# Fitting a minibinder to a Streptomyces DUF5133 protein

The surface this binder covers is helical, with leucines and alanines at its center and arginines and acidic residues around them. It belongs to a DUF5133 domain-containing protein from Streptomyces, and the binder is a 64-residue minibinder.

Target sequence: MVTPLPHVLRALLARHAEACARRLEGDTTASRRALDDAGYTLCVTTGTRSVEEALARADVLLAAARGRHSEGPSPALTSPAAGGGRPAGCPGAGRP

Starting binder: MSPEEAKRLRRILIRSLRILLRAAKEGDGDPELVRQAVETVARAAKHFPEEVAENPELRRALLQ

The two are predicted to dock like this:
């Protein structure tokens, strides 16, 4: 498993936040697609199955990065990505 | 969109912004991404100002 770089993760969070704002401002095909794409990218990058999980993991990873500059490097969180269970969809699999 | 979906998106948006702004408060954030986050807070405040005001991190970002 690859731990994403903090600045990459922050850029993805910023893109996702903007997509959420656009979706809330206007219910259009374009805003729906932008939100789905940003959410999917967050999930893939954090190795999670939902945006809520992706945000929780991102928060943990960024907090750990802040602590590392005082203590020296530690292994990132171990998050097994290999699961034999069914994927609970990322945002693009939601019901109409 | 449904009111429940809108509530979920607002929660998610606020959480994303809080994570980004916390990094800036600690001096660890990319300044351009922080500016983008602040702009997104301003957009959110136009549509749901009470929810933004309830979050100190977001409220402080608007004062910048």
């Amino acid at each position: 498993m690859v731990t994403p770089l903090p600045h990459v993760l922050r850029a993805l969070l910023a893109r996702h936040a903007e997509a959420c704002a656009r979706r809330l401002e206007g219910d259009t095909t374009a805003s729906r697609r932008a939100l789905d794409d940003a959410g999917y990218t967050l999930c893939v990058t954090t190795g999670t199955r939902s945006v809520e999980e992706a945000l929780a993991r991102a928060d943990v990873l960024l907090a750990a990065a802040r602590g590392r500059h005082s203590e020296g490097p530690s292994p990132a969180l171990t998050s097994p990505a290999a699961g034999g269970g069914r994927p609970a969809g990322c945002p693009g699999a939601g019901r109409p | 969109m449904s009111p429940e979906e809108a509530k979920r998106l607002r929660r998610i948006l606020i959480r994303s912004l809080r994570i980004l702004l916390r990094a800036a408060k600690e001096g660890d954030g990319d300044p351009e991404l922080v500016r983008q986050a602040v702009e997104t807070v301003a957009r959110a405040a136009k549509h749901f100002p009470e929810e933004v005001a309830e979050n100190p991190e977001l409220r402080r970002a608007l004062l910048q």

Nothing here is measured in a laboratory: both the structures and the effects of substitutions are computed. Each step alters the binder and is compared with the incumbent, the best design so far.

## Step 1

Binder Glu5, in helix 1, grazes target Arg23. What does p.Glu5Asn do?

It is predicted to be neutral. Asn5 makes no lasting target contact, so the glutamate probably contributes little.

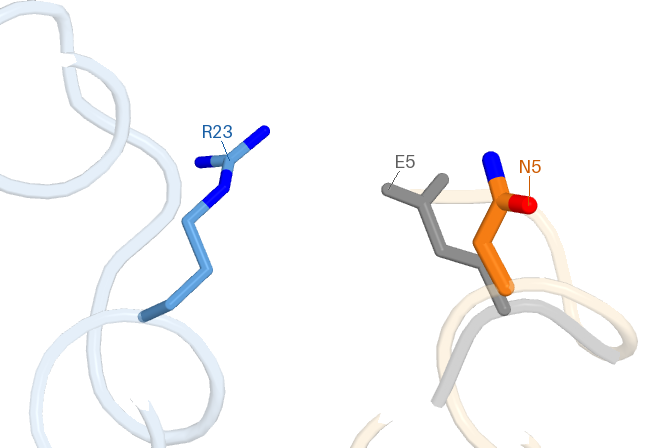
Close-up of p.Glu5Asn with target Arg23, with the old side chain gray, the new one orange and target residues blue. In every panel, a dashed line is a polar contact in that particular model; the text follows the consensus of the predictions, so the two can differ.

## Step 2

Besides Glu5 near target Arg23, helix 1 carries Arg15, which rests on target Leu55 and Ala56. How does p.Glu5Asp/p.Arg15Gln fare?

The pair ranks level with the incumbent. Asp5 has no stable partner, and Gln15 keeps only Leu55, suggesting that the arginine's charge is dispensable.

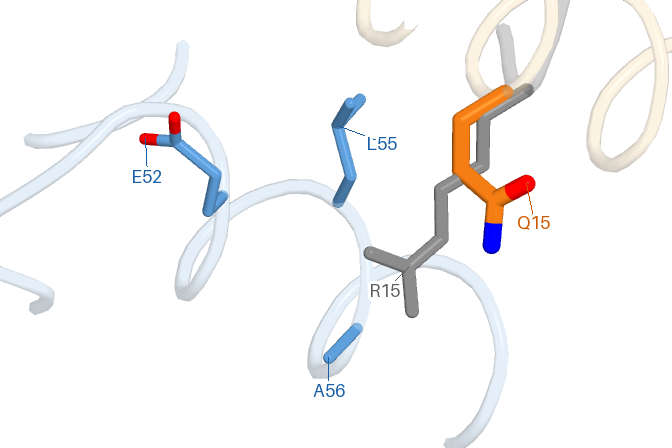
Close-up of p.Arg15Gln with target Glu52, Leu55 and Ala56.

## Step 3

Binder Ala23, in helix 1, lightly touches target Arg10 and Arg66. What follows from p.Ala23Gly?

The ranking holds steady. Gly23 brushes only Arg66, and the lost methyl group seems to matter little.

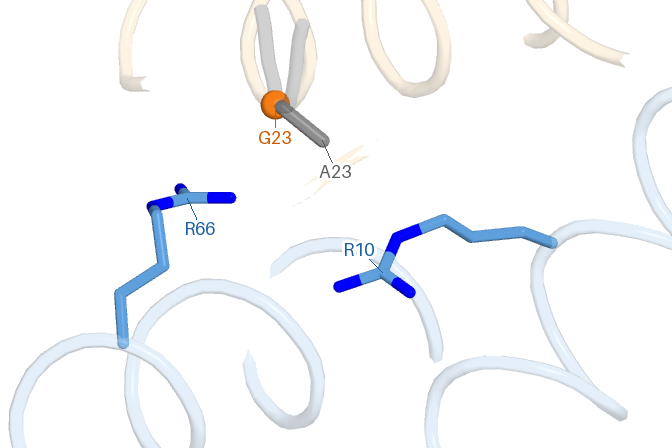
Close-up of p.Ala23Gly with target Arg10 and Arg66.

## Step 4

Binder Arg15 lies against target Leu55 and Ala56, while Gln36 in helix 2 hydrogen-bonds to target Glu18. What is the effect of p.Arg15Tyr/p.Gln36Val?

Together they are predicted to be neutral. Tyr15 covers the same two residues, and Val36 only skims target Ala14 and Glu18. The hydrogen bond appears expendable.

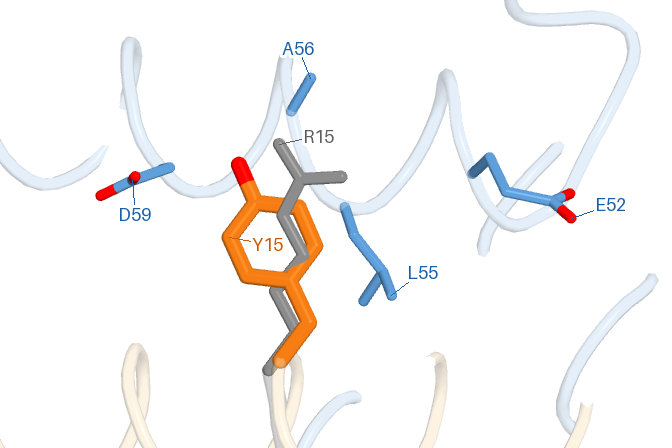
Close-up of p.Arg15Tyr with target Glu52, Leu55, Ala56 and Asp59.

## Step 5

Binder Phe48, in a loop, packs against target Leu24. Where does p.Phe48Asp rank?

It ranks lower than the incumbent. Asp48 forms no persistent contact, probably because a short, charged side chain cannot cover a leucine as a nonpolar ring does.

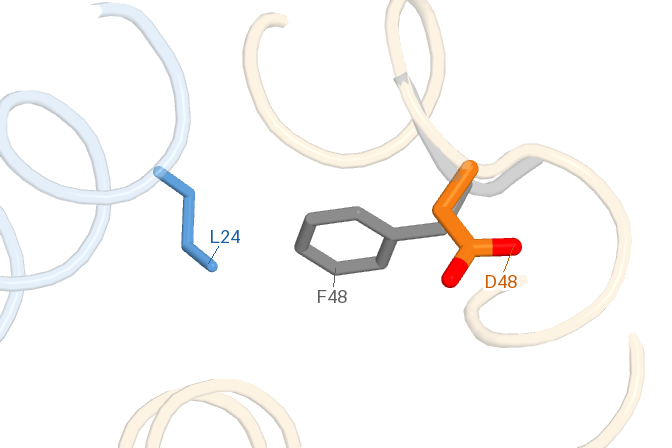
Close-up of p.Phe48Asp with target Leu24.

## Step 6

In the loop between the binder's helices, Glu26 and Asp28 both touch target Arg66, and Asp28 forms a backbone hydrogen bond with target Arg10. What happens with p.Glu26Leu/p.Asp28Asn?

The predicted effect is neutral. Leu26 still meets Arg66, while Asn28 keeps only the hydrogen bond. Neither negative charge seems necessary, and the starting design remains the incumbent.

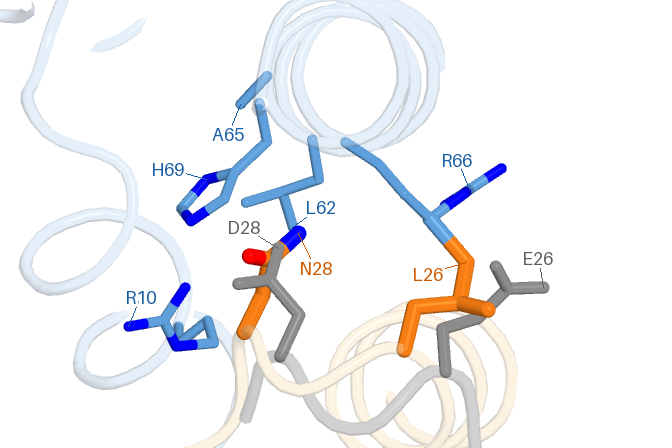
Close-up of p.Glu26Leu/p.Asp28Asn with target Arg10, Leu62, Ala65, Arg66 and His69.

## Step 7

Binder Leu9, in helix 1, contacts target Arg23, Leu24 and Leu35, and Thr40, in helix 2, contacts target Ala17. How does p.Leu9Phe/p.Thr40Leu compare?

This design ranks higher and becomes the incumbent. Phe9 adds target Cys20 to the leucine's partners, and Leu40 reaches target Glu18 as well as Ala17. Nearby contacts rearrange, with both gains and losses. Larger nonpolar side chains plausibly fill the interface better, though neither substitution can be credited alone.

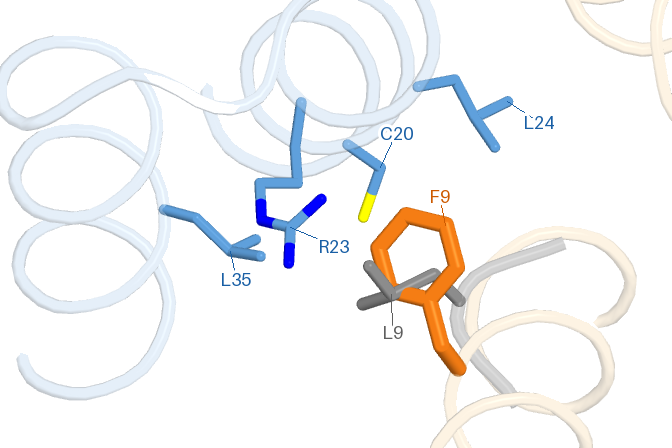
Close-up of p.Leu9Phe with target Cys20, Arg23, Leu24 and Leu35.

## Step 8

Binder Leu13, in helix 1, now sits on target Cys20 and Leu24, and loop residue Glu26 forms a salt bridge with target Arg66. What comes of p.Leu13Phe/p.Glu26Ser?

The pair is predicted to be beneficial, and both substitutions are carried forward. Phe13 spreads across target Ala17, Cys20, Ala21 and Leu24, while Ser26 touches Arg66 without the salt bridge. The small alanines may leave room for a ring, but this step cannot separate the two changes.

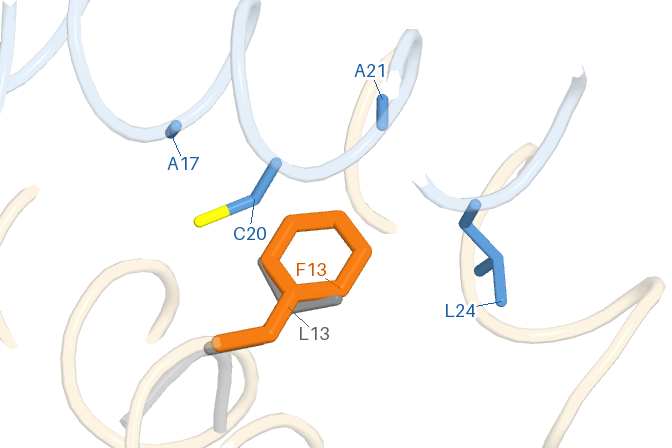
Close-up of p.Leu13Phe with target Ala17, Cys20, Ala21 and Leu24.

## Step 9

Binder Ala24, in helix 1, just reaches target Arg10. Arg43, in helix 2, forms salt bridges with target Glu18 and Glu25, close to the like charge of target Arg22. What does p.Ala24Leu/p.Arg43Ile do?

The design ranks far lower, and the binder shifts on the target. Leu24 of the binder still only grazes Arg10, while Ile43 packs against target Ala21 and Glu25. Losing both salt bridges is a likely cause, although added bulk at position 24 could also be responsible.

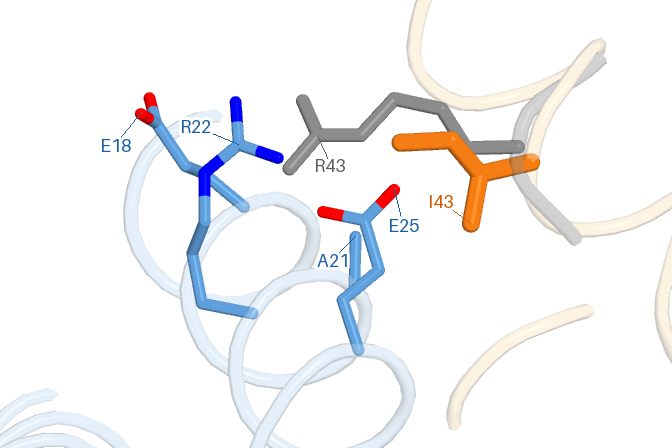
Close-up of p.Arg43Ile with target Glu18, Ala21, Arg22 and Glu25.

## Step 10

Binder Leu17, in helix 1, has marginal contact with target Ala17, and Phe48 covers target Leu24. How does p.Leu17Phe/p.Phe48Leu rank?

It ranks alongside the incumbent. Leu48 keeps the Leu24 contact, consistent with a need for nonpolar character there. Phe17 takes up target Ala17, Cys20, Ala21 and Leu24, but binder Phe13 moves onto target Arg23 and Leu35, and Phe9 loses Cys20, Arg23 and Leu24. The rings seem to trade places over one patch without covering more.

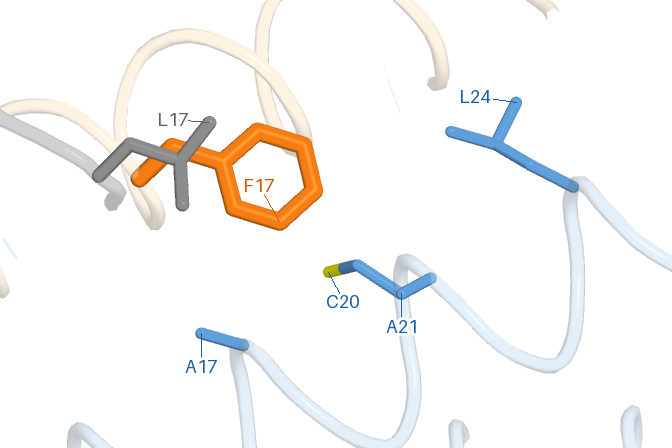
Close-up of p.Leu17Phe with target Ala17, Cys20, Ala21 and Leu24.

## Step 11

Binder Gln36 now only brushes target Ala14 and Glu18. What is predicted for p.Gln36Phe?

The substitution comes out neutral. Phe36 packs against both residues, but binder Arg43 loses its salt bridge to Glu18, so the gain and loss may cancel.

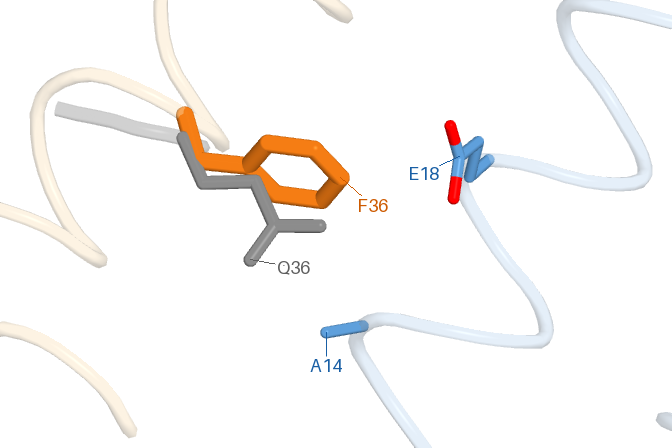
Close-up of p.Gln36Phe with target Ala14 and Glu18.

## Step 12

Binder Leu20, in helix 1, rests on target Leu13 and Ala14. Does p.Leu20Ile change the ranking?

It makes no appreciable difference. Ile20 keeps only target Leu13, which binder Ile19 lets go, while binder Ser26 gains a hydrogen bond to target Arg66. Either nonpolar isomer appears adequate.

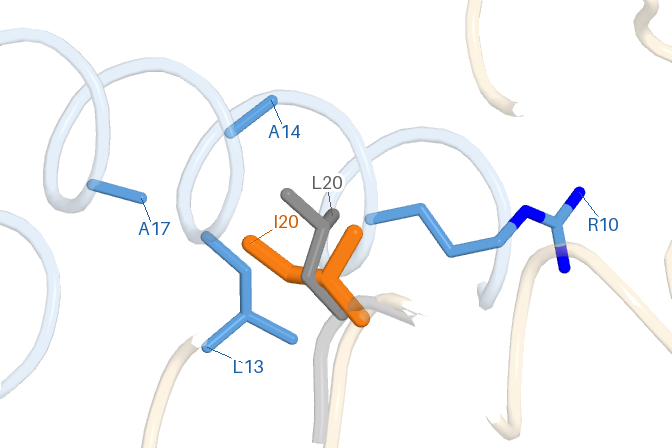
Close-up of p.Leu20Ile with target Arg10, Leu13, Ala14 and Ala17.

## Step 13

Binder Phe9 contacts target Cys20, Arg23, Leu24 and Leu35, and binder Ala23 lies against target Arg10. What results from p.Phe9Ser/p.Ala23Arg?

The combination is predicted to be deleterious. Ser9 holds no steady contact, whereas the binder's new Arg23 forms a salt bridge with target Asp59 and touches Leu62 and Ala63. Uncovering the nonpolar patch probably costs more than these contacts return, though neither change is tested alone.

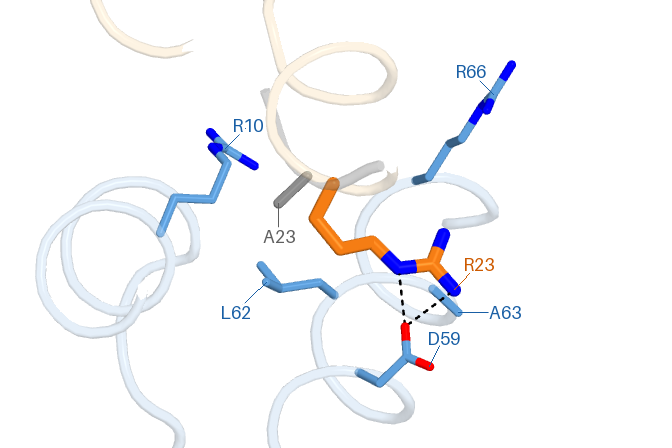
Close-up of p.Ala23Arg with target Arg10, Asp59, Leu62, Ala63 and Arg66.

## Step 14

Binder Ser16, in helix 1, hydrogen-bonds to target His16 and touches target Leu55. How does p.Ser16Asn fare?

It ranks higher, giving a new incumbent. Asn16 keeps both interactions, adds a hydrogen bond to the backbone of target Leu13, and packs against that residue and target Ala17. The longer amide likely reaches a partner that serine cannot, while filling more space.

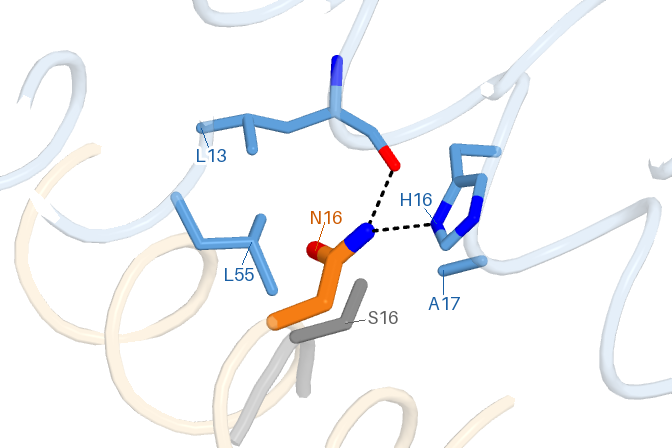
Close-up of p.Ser16Asn with target Leu13, His16, Ala17 and Leu55.

## Step 15

Binder Ala23 still lies against target Arg10. What does p.Ala23Val bring?

A neutral effect is predicted. Val23 adds target Leu62, while binder Asn16 loses target Ala17 and binder Leu40 loses target Glu18. As with glycine, a modest change in size seems to be tolerated here.

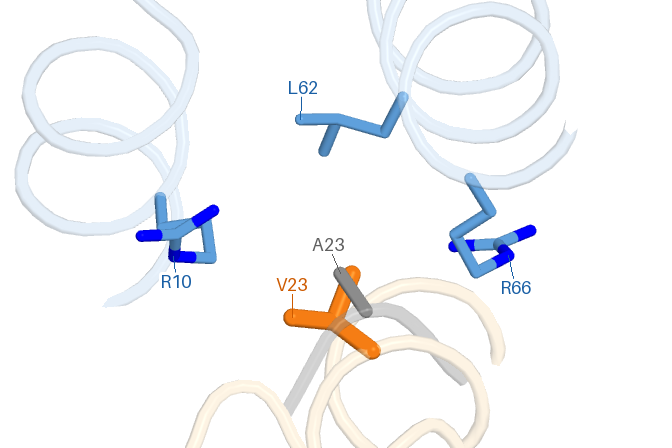
Close-up of p.Ala23Val with target Arg10, Leu62 and Arg66.

## Step 16

Binder Phe13 spans target Ala17, Cys20, Ala21 and Leu24. What happens on reversion with p.Phe13Leu?

The design ranks about the same, so the incumbent stays. The restored leucine touches only Ala17 and Cys20. With Asn16 present the ring appears unnecessary, which cautions against crediting it with the gain in step 8.

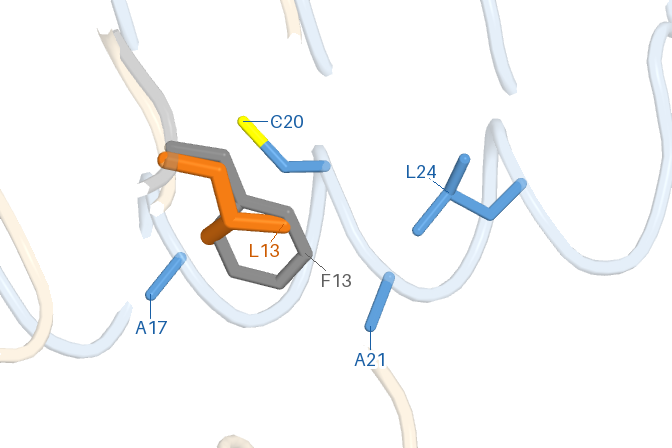
Close-up of p.Phe13Leu with target Ala17, Cys20, Ala21 and Leu24.

## The resulting design

The best design carries p.Leu9Phe/p.Leu13Phe/p.Ser16Asn/p.Glu26Ser/p.Thr40Leu. It ranks far higher than the start, and its interface is predicted with confidence.

Final binder: MSPEEAKRFRRIFIRNLRILLRAAKSGDGDPELVRQAVELVARAAKHFPEEVAENPELRRALLQ

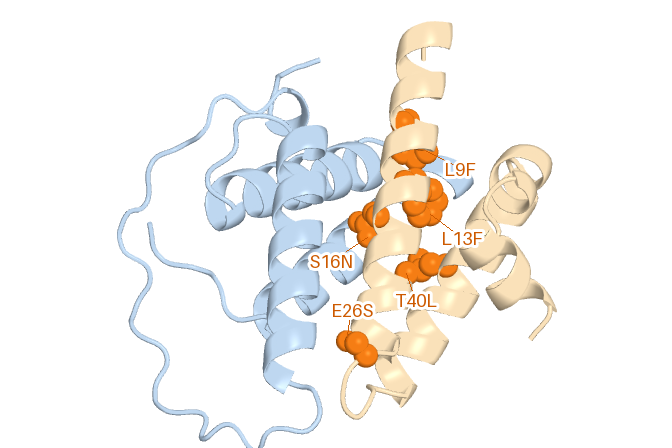
The final complex, with the target pale blue, the binder pale orange and side chains that differ from the start as orange spheres.

## What the target wants

The predictions favor nonpolar cover over target Ala17, Cys20, Ala21, Leu24 and Leu35. Binder positions 9, 13, 40 and 48 supply it: phenylalanine at 9 together with leucine at 40, and apparently either residue at 13 and 48. Within that contact surface, they favor asparagine at binder position 16, bonding to target His16 and the Leu13 backbone.

At the edges, binder Arg43 looks worth keeping opposite target Glu18 and Glu25. Binder Arg8 and Arg11 pair with target Glu52, and binder Arg22 with target Asp59, though these go untested. Binder positions 5, 15, 23, 26, 28 and 36 appear more forgiving.

The predictions argue against aspartate at binder position 48, serine at 9 combined with arginine at 23, and especially isoleucine at 43 combined with leucine at 24. Extra bulk that merely displaces a neighbor's contacts brings no predicted benefit.